# A nanobody against an aphid PRY1-like protein

Our starting design is a nanobody that sets all three CDR loops and part of its framework against PRY1-like protein isoform X2, from Macrosiphini aphids.

Target, possibly a single domain: MALNDLSQNWANELAKRDVASHRPNNAYGENIYTIKSTEQVTELGIKAVNSWYNEIKYFDFQGSNDDMAASTKAFHFTQVIWKDSSELGVGASKSSKSGKLYVVCNYDPHGNIRSQFKDQVLQPSAGVP

Starting nanobody: EVQLVESGGGTVQPGGSLRLSCEVSGTSSIILAMGWDRQAPGKQRELVATITSRGKIIYADSVKGRFAISRDKDKNTVYLEMNNLKPEDTAVYYCDVELAGRGYYGREFSWGQGTQVTVSS

Computed backbone of the complex, before any changes:
């Protein structure tokens, strides 16, 4: 699958360089998670998603699109829940230098489009958790 | 340096039509979205329309059914067809573009100098 291959190739590069950095000129949304752990790879996905989703505390659902586009601390969260992002690729790799694990997810279509936050990042309904 | 060249503004009577265009040049970055904002005197800038590289279009409620956004993928050009224009559409219209970032996540936004649209009887 092309998104998985893309994500795995970048995870391998990050592990080789031992630094978290976005893929340059990436047409897809991209979330990167790093952890130094002896845990199983199967548990990394849950930890990554939880870490990204917890950025919800930085996001103001009452803001303008410009306010939302400025809330960069929440961008992993907003990509995770981006309404139109319907395909996901996942890769993971471990650095031989530091032992850090790198998880890379790519989302298609790309989220976090400045003018579309209000339409794409939907607040849970009040009274419906 | 990213450059946006807007054209097509002008003065029309109510009910008239205008077509704005904006060509984006000066970048090798992937264009993620293009769009149009507007700002009337004394008002905040507001979204008019946006189109993503995957063809997702969003319009402001105030222009739905009257305005149509489109792009020419080969020329990195976005268009705004404005029909049934009303006095409240009078504003400076700004083209905008969102580009893929580099390195650590960064948003690369640019917008043009704007083109005036005036609707008056």
């Amino acid at each position: 699958m092309a998104l998985n291959d893309l994500s795995q190739n970048w995870a391998n590069e990050l592990a080789k360089r031992d630094v978290a950095s976005h893929r340059p000129n990436n047409a897809y949304g991209e979330n990167i998670y790093t952890i130094k752990s002896t845990e199983q790879v199967t548990e990394l996905g849950i930890k990554a998603v939880n870490s990204w989703y917890n950025e919800i505390k930085y996001f103001d659902f009452q803001g303008s699109n410009d306010d939302m586009a400025a809330s960069t601390k929440a961008f992993h969260f907003t990509q995770v829940i981006w309404k139109d992002s319907s395909e996901l690729g996942v890769g993971a790799s471990k650095s031989s230098k530091s032992g850090k694990l790198y998880v890379v997810c790519n989302y298609d279509p790309h989220g976090n489009i400045r003018s579309q936050f209000k339409d794409q990042v939907l607040q849970p309904s009040a009274g419906v958790p | 340096e990213v450059q946006l060249v807007e054209s097509g503004g002008g003065t029309v009577q109510p009910g008239g039509s205008l077509r704005l265009s904006c060509e984006v040049s000066g970048t090798s970055s992937i264009i993620l979205a293009m769009g149009w904002d507007r700002q009337a005197p004394g008002k905040q800038r507001e979204l008019v329309a946006t189109i993503t590289s995957r063809g997702k279009i969003i319009y402001a409620d105030s222009v739905k059914g009257r305005f149509a956004i489109s792009r020419d993928k080969d020329k990195n050009t976005v268009y705004l067809e404005m029909n049934n224009l009303k006095p409240e559409d009078t504003a400076v219209y700004y083209c905008d573009v969102e580009l893929a970032g580099r390195g650590y996540y960064g948003r690369e936004f640019s917008w043009g100098q704007g083109t005036q649209v005036t609707v008056s009887s």

Numbering runs sequentially along each chain, without an antibody scheme. CDR1 lies against the target's N25, A27, H110 and I113, while CDR2 reaches D84, D108, P109, S115, Q116 and D119. CDR3 spans N25, F75, I113 and R114, and the binder's D37 and D96 form salt bridges with that arginine.

However plausible they seem, all structures and binding effects here are computed, not measured. Each mutant is made from, and compared with, the best design so far, the incumbent.

## Around the target's N25 loop

Does A100T with G101S bind more tightly or more loosely than the starting design? Neither; it is predicted to bind about as well. In CDR3, A100 rests against the target's N25, and threonine adds a hydrogen bond to it and contact with N26. S101 makes a backbone hydrogen bond with N25, which glycine only grazed. These bonds may merely replace bonds to water. The incumbent stays.

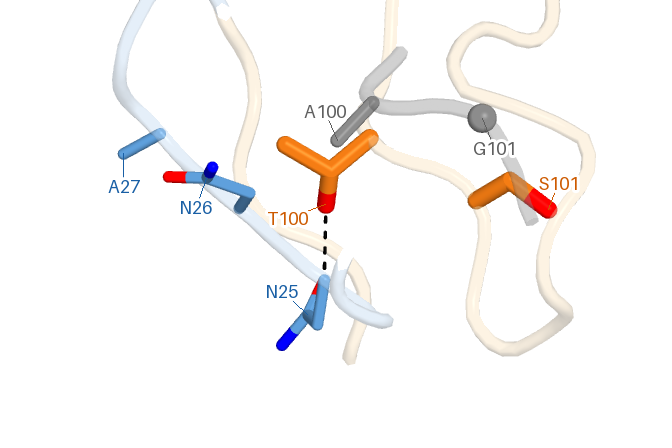
A100T and G101S beside the target's N25, N26 and A27, with old side chains gray, new ones orange and target residues blue. Only one of the repeated predictions is pictured each time, with dashes for its possible hydrogen bonds; some don't hold up in repeat predictions, and the text doesn't count them.

What is the effect of S29N with R102S? Positive, by prediction. In CDR1, S29 hardly reaches the target's N25, whereas the longer asparagine settles against it. In CDR3, R102 has no lasting contact, and serine just brushes the target's P24. A closer fit or the loss of an idle, flexible charge could explain the gain. Both changes are kept.

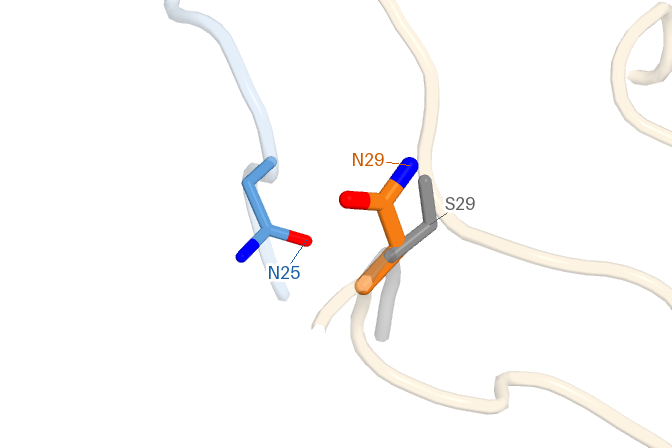
S29N beside the target's N25.

If you tried L32Y with T52D, what would you anticipate? The prediction is an improvement. Tyrosine in CDR1 keeps leucine's contact with the target's H110, reaches I113 and hydrogen-bonds to the backbone of N26. Its ring and hydroxyl seem suited to bridging these two loops. In CDR2, D52 hydrogen-bonds to the target's Q116, which threonine scarcely met. The binder's K56 also gains Q116 and its Y104 gains T72, while T50 and I58 lose contacts around Q116. Both changes are kept, with the credit unresolved.

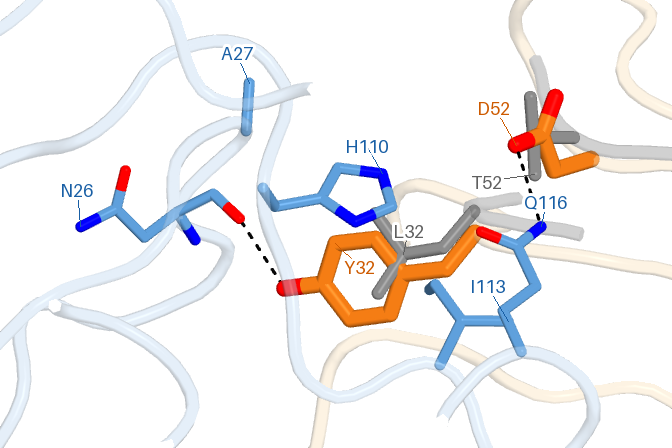
L32Y and T52D with the target's N26, A27, H110, I113 and Q116.

## CDR2 and the middle of CDR3

Does I58V with Y104P tighten or loosen binding? It is predicted to tighten it. V58 in CDR2 sits against the target's S115, which isoleucine only skimmed. In CDR3, proline keeps contact with the target's T72 but gives up tyrosine's hydrogen bond to that residue's backbone and its contact with F75. The binder's Y32 and Y105 lose I113 and N112, respectively. These contacts do not explain the gain, though proline may stiffen the loop in a useful shape. This mutant becomes the incumbent.

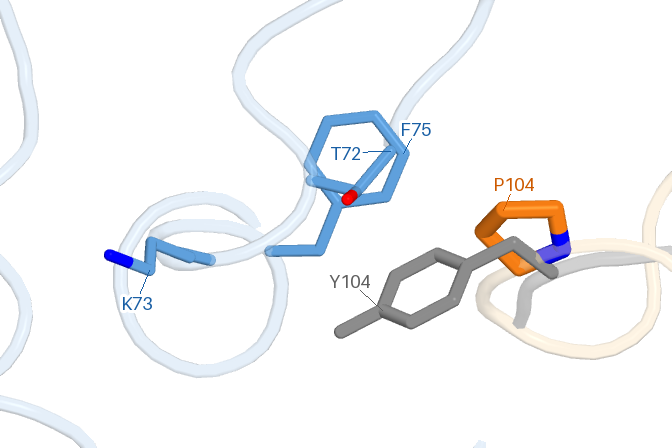
Y104P with the target's T72, K73 and F75.

What do R54D and G106S do to binding? Harm it, and the predicted loss is large. No reliable pose emerges. In the incumbent, R54 of CDR2 lies against the target's P109, and G106 of CDR3 grazes H22. Aspartate shortens the side chain and puts negative charge near the target's acidic D84, while serine may restrict a backbone that needs glycine's freedom. Either could be responsible, and neither is kept.

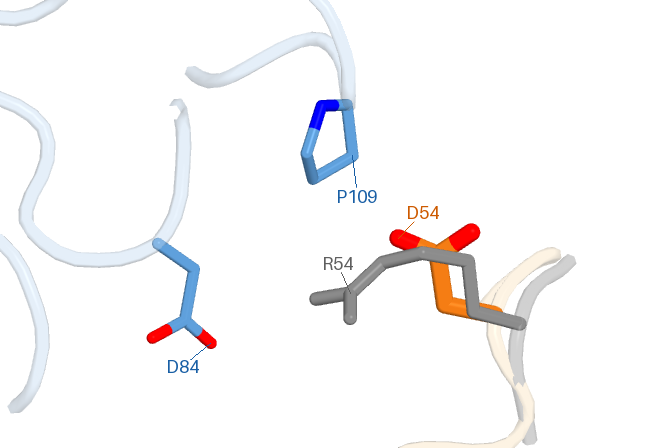
R54D, laid onto the earlier design's pose, with the target's D84 and P109.

What would you expect from Y32N with Y105N? A decline in predicted binding. N32 hydrogen-bonds to the target's H110 but loses tyrosine's bond to N26. In CDR3, Y105 lies against the target's H22, E30, F75 and Q79 and hydrogen-bonds to N31 and the E30 backbone; asparagine retains only F75. The binder's E98 also loses I113. Small amides probably cannot fill the space these rings occupy, so the incumbent stands.

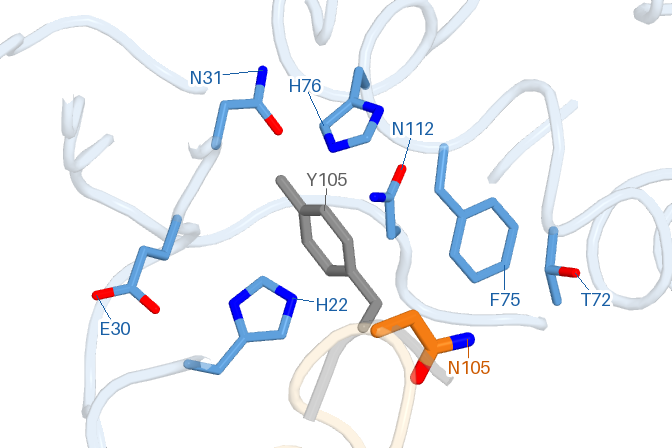
Y105N among the target's H22, E30, N31, T72, F75, H76 and N112.

Is binding tighter or looser with K56L and R107M? Tighter, in the model. Leucine in CDR2 keeps contact with the target's Q116 but surrenders lysine's salt bridge to D119. In CDR3, arginine's hydrogen bonds to the target's G111 and N112 backbone give way to methionine lying along H110 and N112. The binder's Y32 regains I113, E98 settles against R114, and Y105 reaches H110. Nonpolar side chains may fit here without the cost of stripping water from a charge. Both changes carry forward.

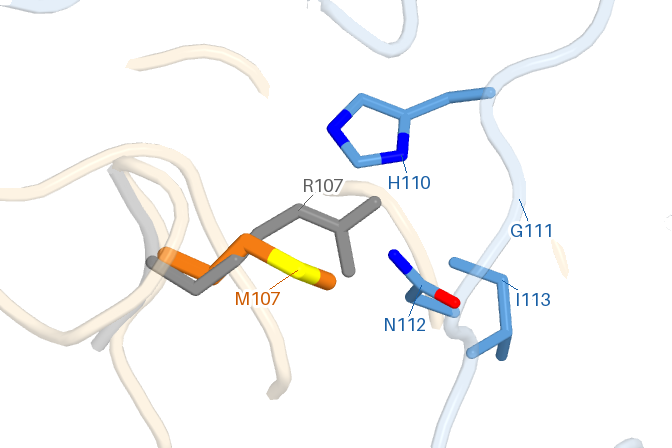
R107M with the target's H110, G111, N112 and I113.

## The surface from N25 to P109 and R114

What verdict describes the effect of I30L with R54I? Negative, and strongly so in prediction, with no trustworthy pose. I30 in CDR1 rests on the target's N25 and A27 and makes a backbone hydrogen bond to N25. R54 now forms a salt bridge with the target's D84 as well as touching P109. Leucine alters the branching at 30, and isoleucine cannot supply the charge at 54. The incumbent remains.

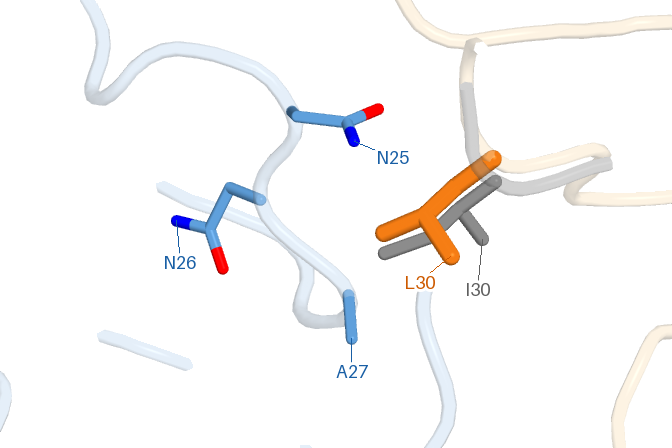
I30L beside the target's N25, N26 and A27.

Suppose you made N29Q and R54L: what would follow? A steep predicted decline, again without a dependable pose. Glutamine lengthens the side chain that meets the target's N25. Leucine could in principle cover P109, but cannot pair with D84. Since this mutant also lacks R54, suspicion falls on that loss, although N29Q may contribute. Neither change is kept.

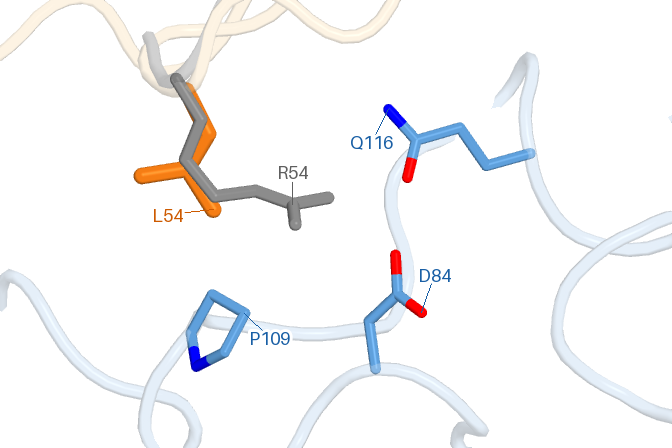
R54L, laid onto the earlier design's pose, with the target's D84, P109 and Q116.

Would Y32L with M107R hold the target more tightly or more loosely? Far more loosely, the prediction says. Both changes restore starting residues. Leucine keeps the target's H110 but loses N26 and I113. Arginine leaves H110, touches F75 and hydrogen-bonds to the N112 backbone. CDR3 contacts shift too: P104 trades the target's T72 for a backbone bond to H22, while Y105 gains T72 but loses H22 and its bond to E30. Y32 and M107 may together help seat that loop, and both stay.

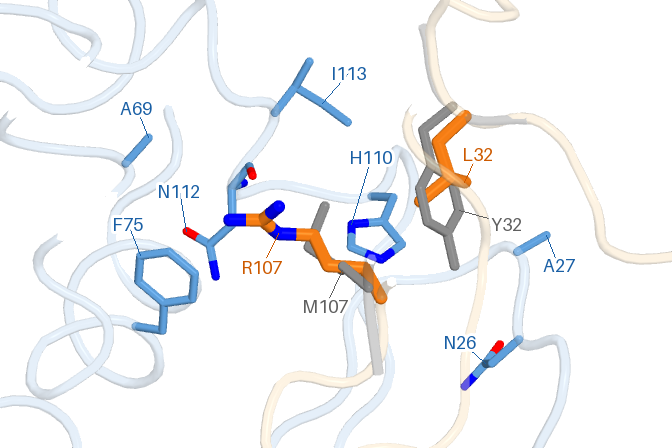
M107R and Y32L with the target's N26, A27, A69, F75, H110, N112 and I113.

How would you sum up R54N with E98L? Negative, by a wide predicted margin, and the complex cannot be placed with confidence. Asparagine is polar but lacks arginine's reach and charge toward the target's D84. E98 in CDR3 lies against the target's I113 and R114 and hydrogen-bonds to the R114 backbone, which a leucine side chain cannot do. Either loss might suffice, and the incumbent is retained.

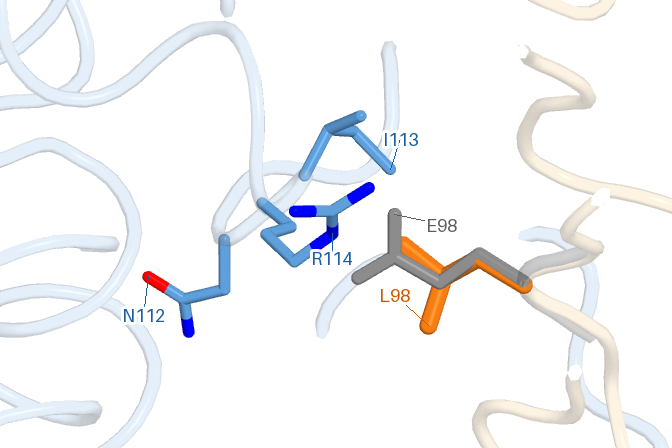
E98L, laid onto the earlier design's pose, with the target's N112, I113 and R114.

And if R54N is paired with I30S, what would you anticipate? The model gives a severe decline and no convincing pose. Serine removes most of the nonpolar surface facing the target's N25 and A27. Acidic, nonpolar and neutral polar replacements for R54 have now all accompanied large losses. That suggests a need for arginine, though it is never changed alone. This mutant is dropped.

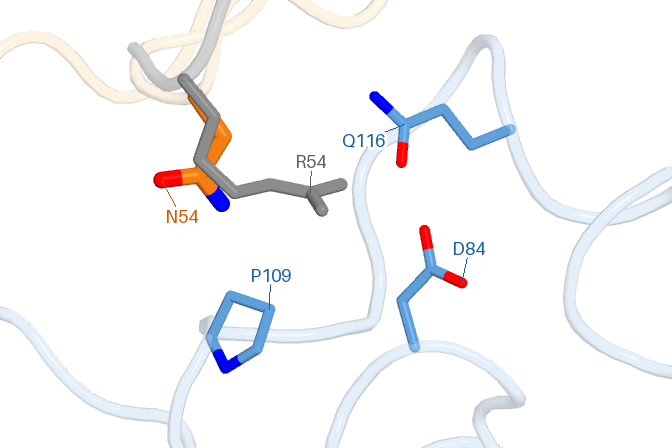
R54N, laid onto the earlier design's pose, with the target's D84, P109 and Q116.

## CDR1 and the flanks of CDR3

Do I30Y and Y32D strengthen or weaken binding? They are predicted to weaken it greatly, leaving no credible pose even with R54 present. Tyrosine at 30 may crowd the target's N25 and A27. Aspartate at 32 puts a short, charged group where a ring spanned the target's N26, H110 and I113. Neither change is carried on.

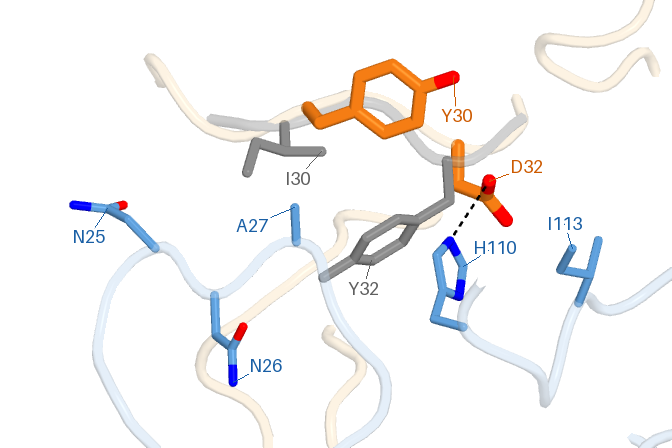
Y32D and I30Y with the target's N25, N26, A27, H110 and I113.

What is the effect, of I30V with F109Y? Neutral, as modelled. Valine, branched near the backbone like isoleucine, preserves the contacts with the target's N25 and A27, including the backbone bond. Y109 in CDR3 keeps a ring against the target's R114 and adds a hydrogen bond to it, with no evident net benefit. The incumbent holds.

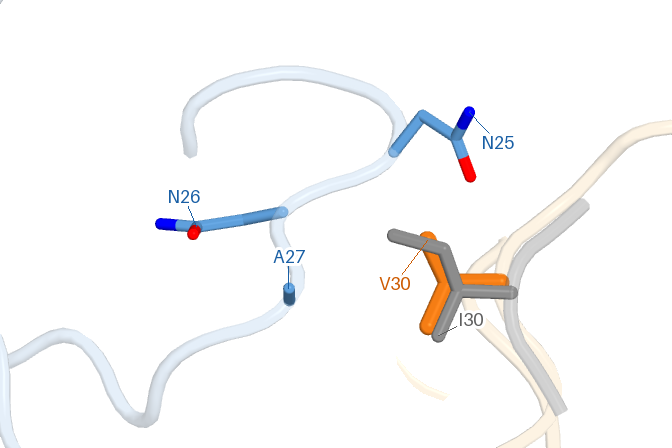
I30V beside the target's N25, N26 and A27.

What outcome would you expect from Y32L with A100P? A decline, according to the prediction. Leucine touches the target's A27 and H110 but loses I113 and the bond to N26. Proline keeps alanine's contact with N25 and adds N26. As in the earlier Y32L mutant, P104 leaves the target's T72, and Y105 gains it while losing H22 and the E30 bond. The repetition suggests that Y32 helps position CDR3. These changes are discarded.

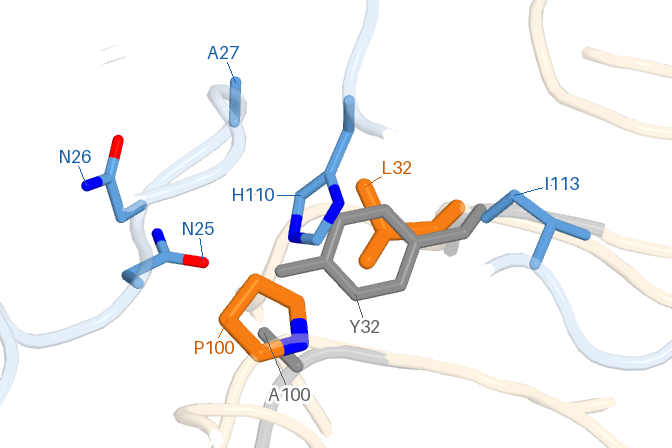
Y32L and A100P with the target's N25, N26, A27, H110 and I113.

## What this target wants

The best design overall carries S29N, L32Y, T52D, K56L, I58V, R102S, Y104P and R107M. It is predicted to bind far better than the start, with a confidently modelled interface.

Final nanobody: EVQLVESGGGTVQPGGSLRLSCEVSGTSNIIYAMGWDRQAPGKQRELVATIDSRGLIVYADSVKGRFAISRDKDKNTVYLEMNNLKPEDTAVYYCDVELAGSGPYGMEFSWGQGTQVTVSS

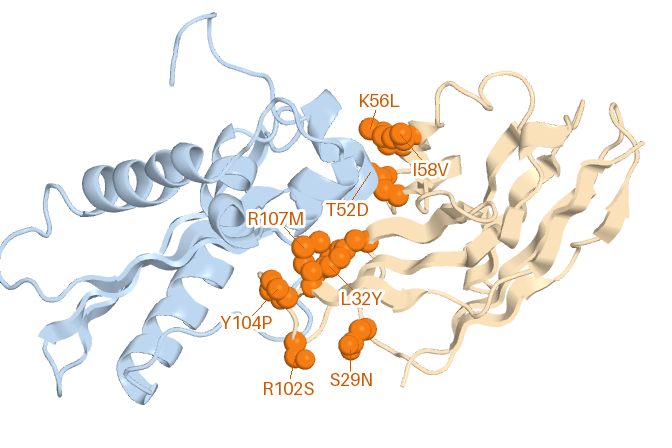
The final complex, with the target pale blue, the binder pale orange and side chains that differ from the start as orange spheres.

Since changes came in pairs, individual preferences remain inferences. The predictions favor tyrosine at binder position 32, bridging the target's N26 and H110, and at 105, reaching from H22 and E30 to F75. They favor arginine at 54, by the target's D84 and P109, and methionine at 107, along H110 and N112. The target's N25 loop suits N29 and a compact branched residue, isoleucine or valine, at 30. Its S115 and Q116 suit hydrogen bonds from T50 and D52, with nonpolar L56 and V58 alongside. Its R114 stays flanked by the binder's acidic D37, D96 and E98 and a ring at 109. Within CDR3, the favored design also has serine at 102 and proline at 104.

The predictions argue against replacing R54, shrinking Y32 or Y105, or restoring arginine at 107, and they give no support to bulky or small polar residues at 30. An extra hydrogen bond does not by itself promise better predicted binding here; the fit of the whole side chain seems to matter more.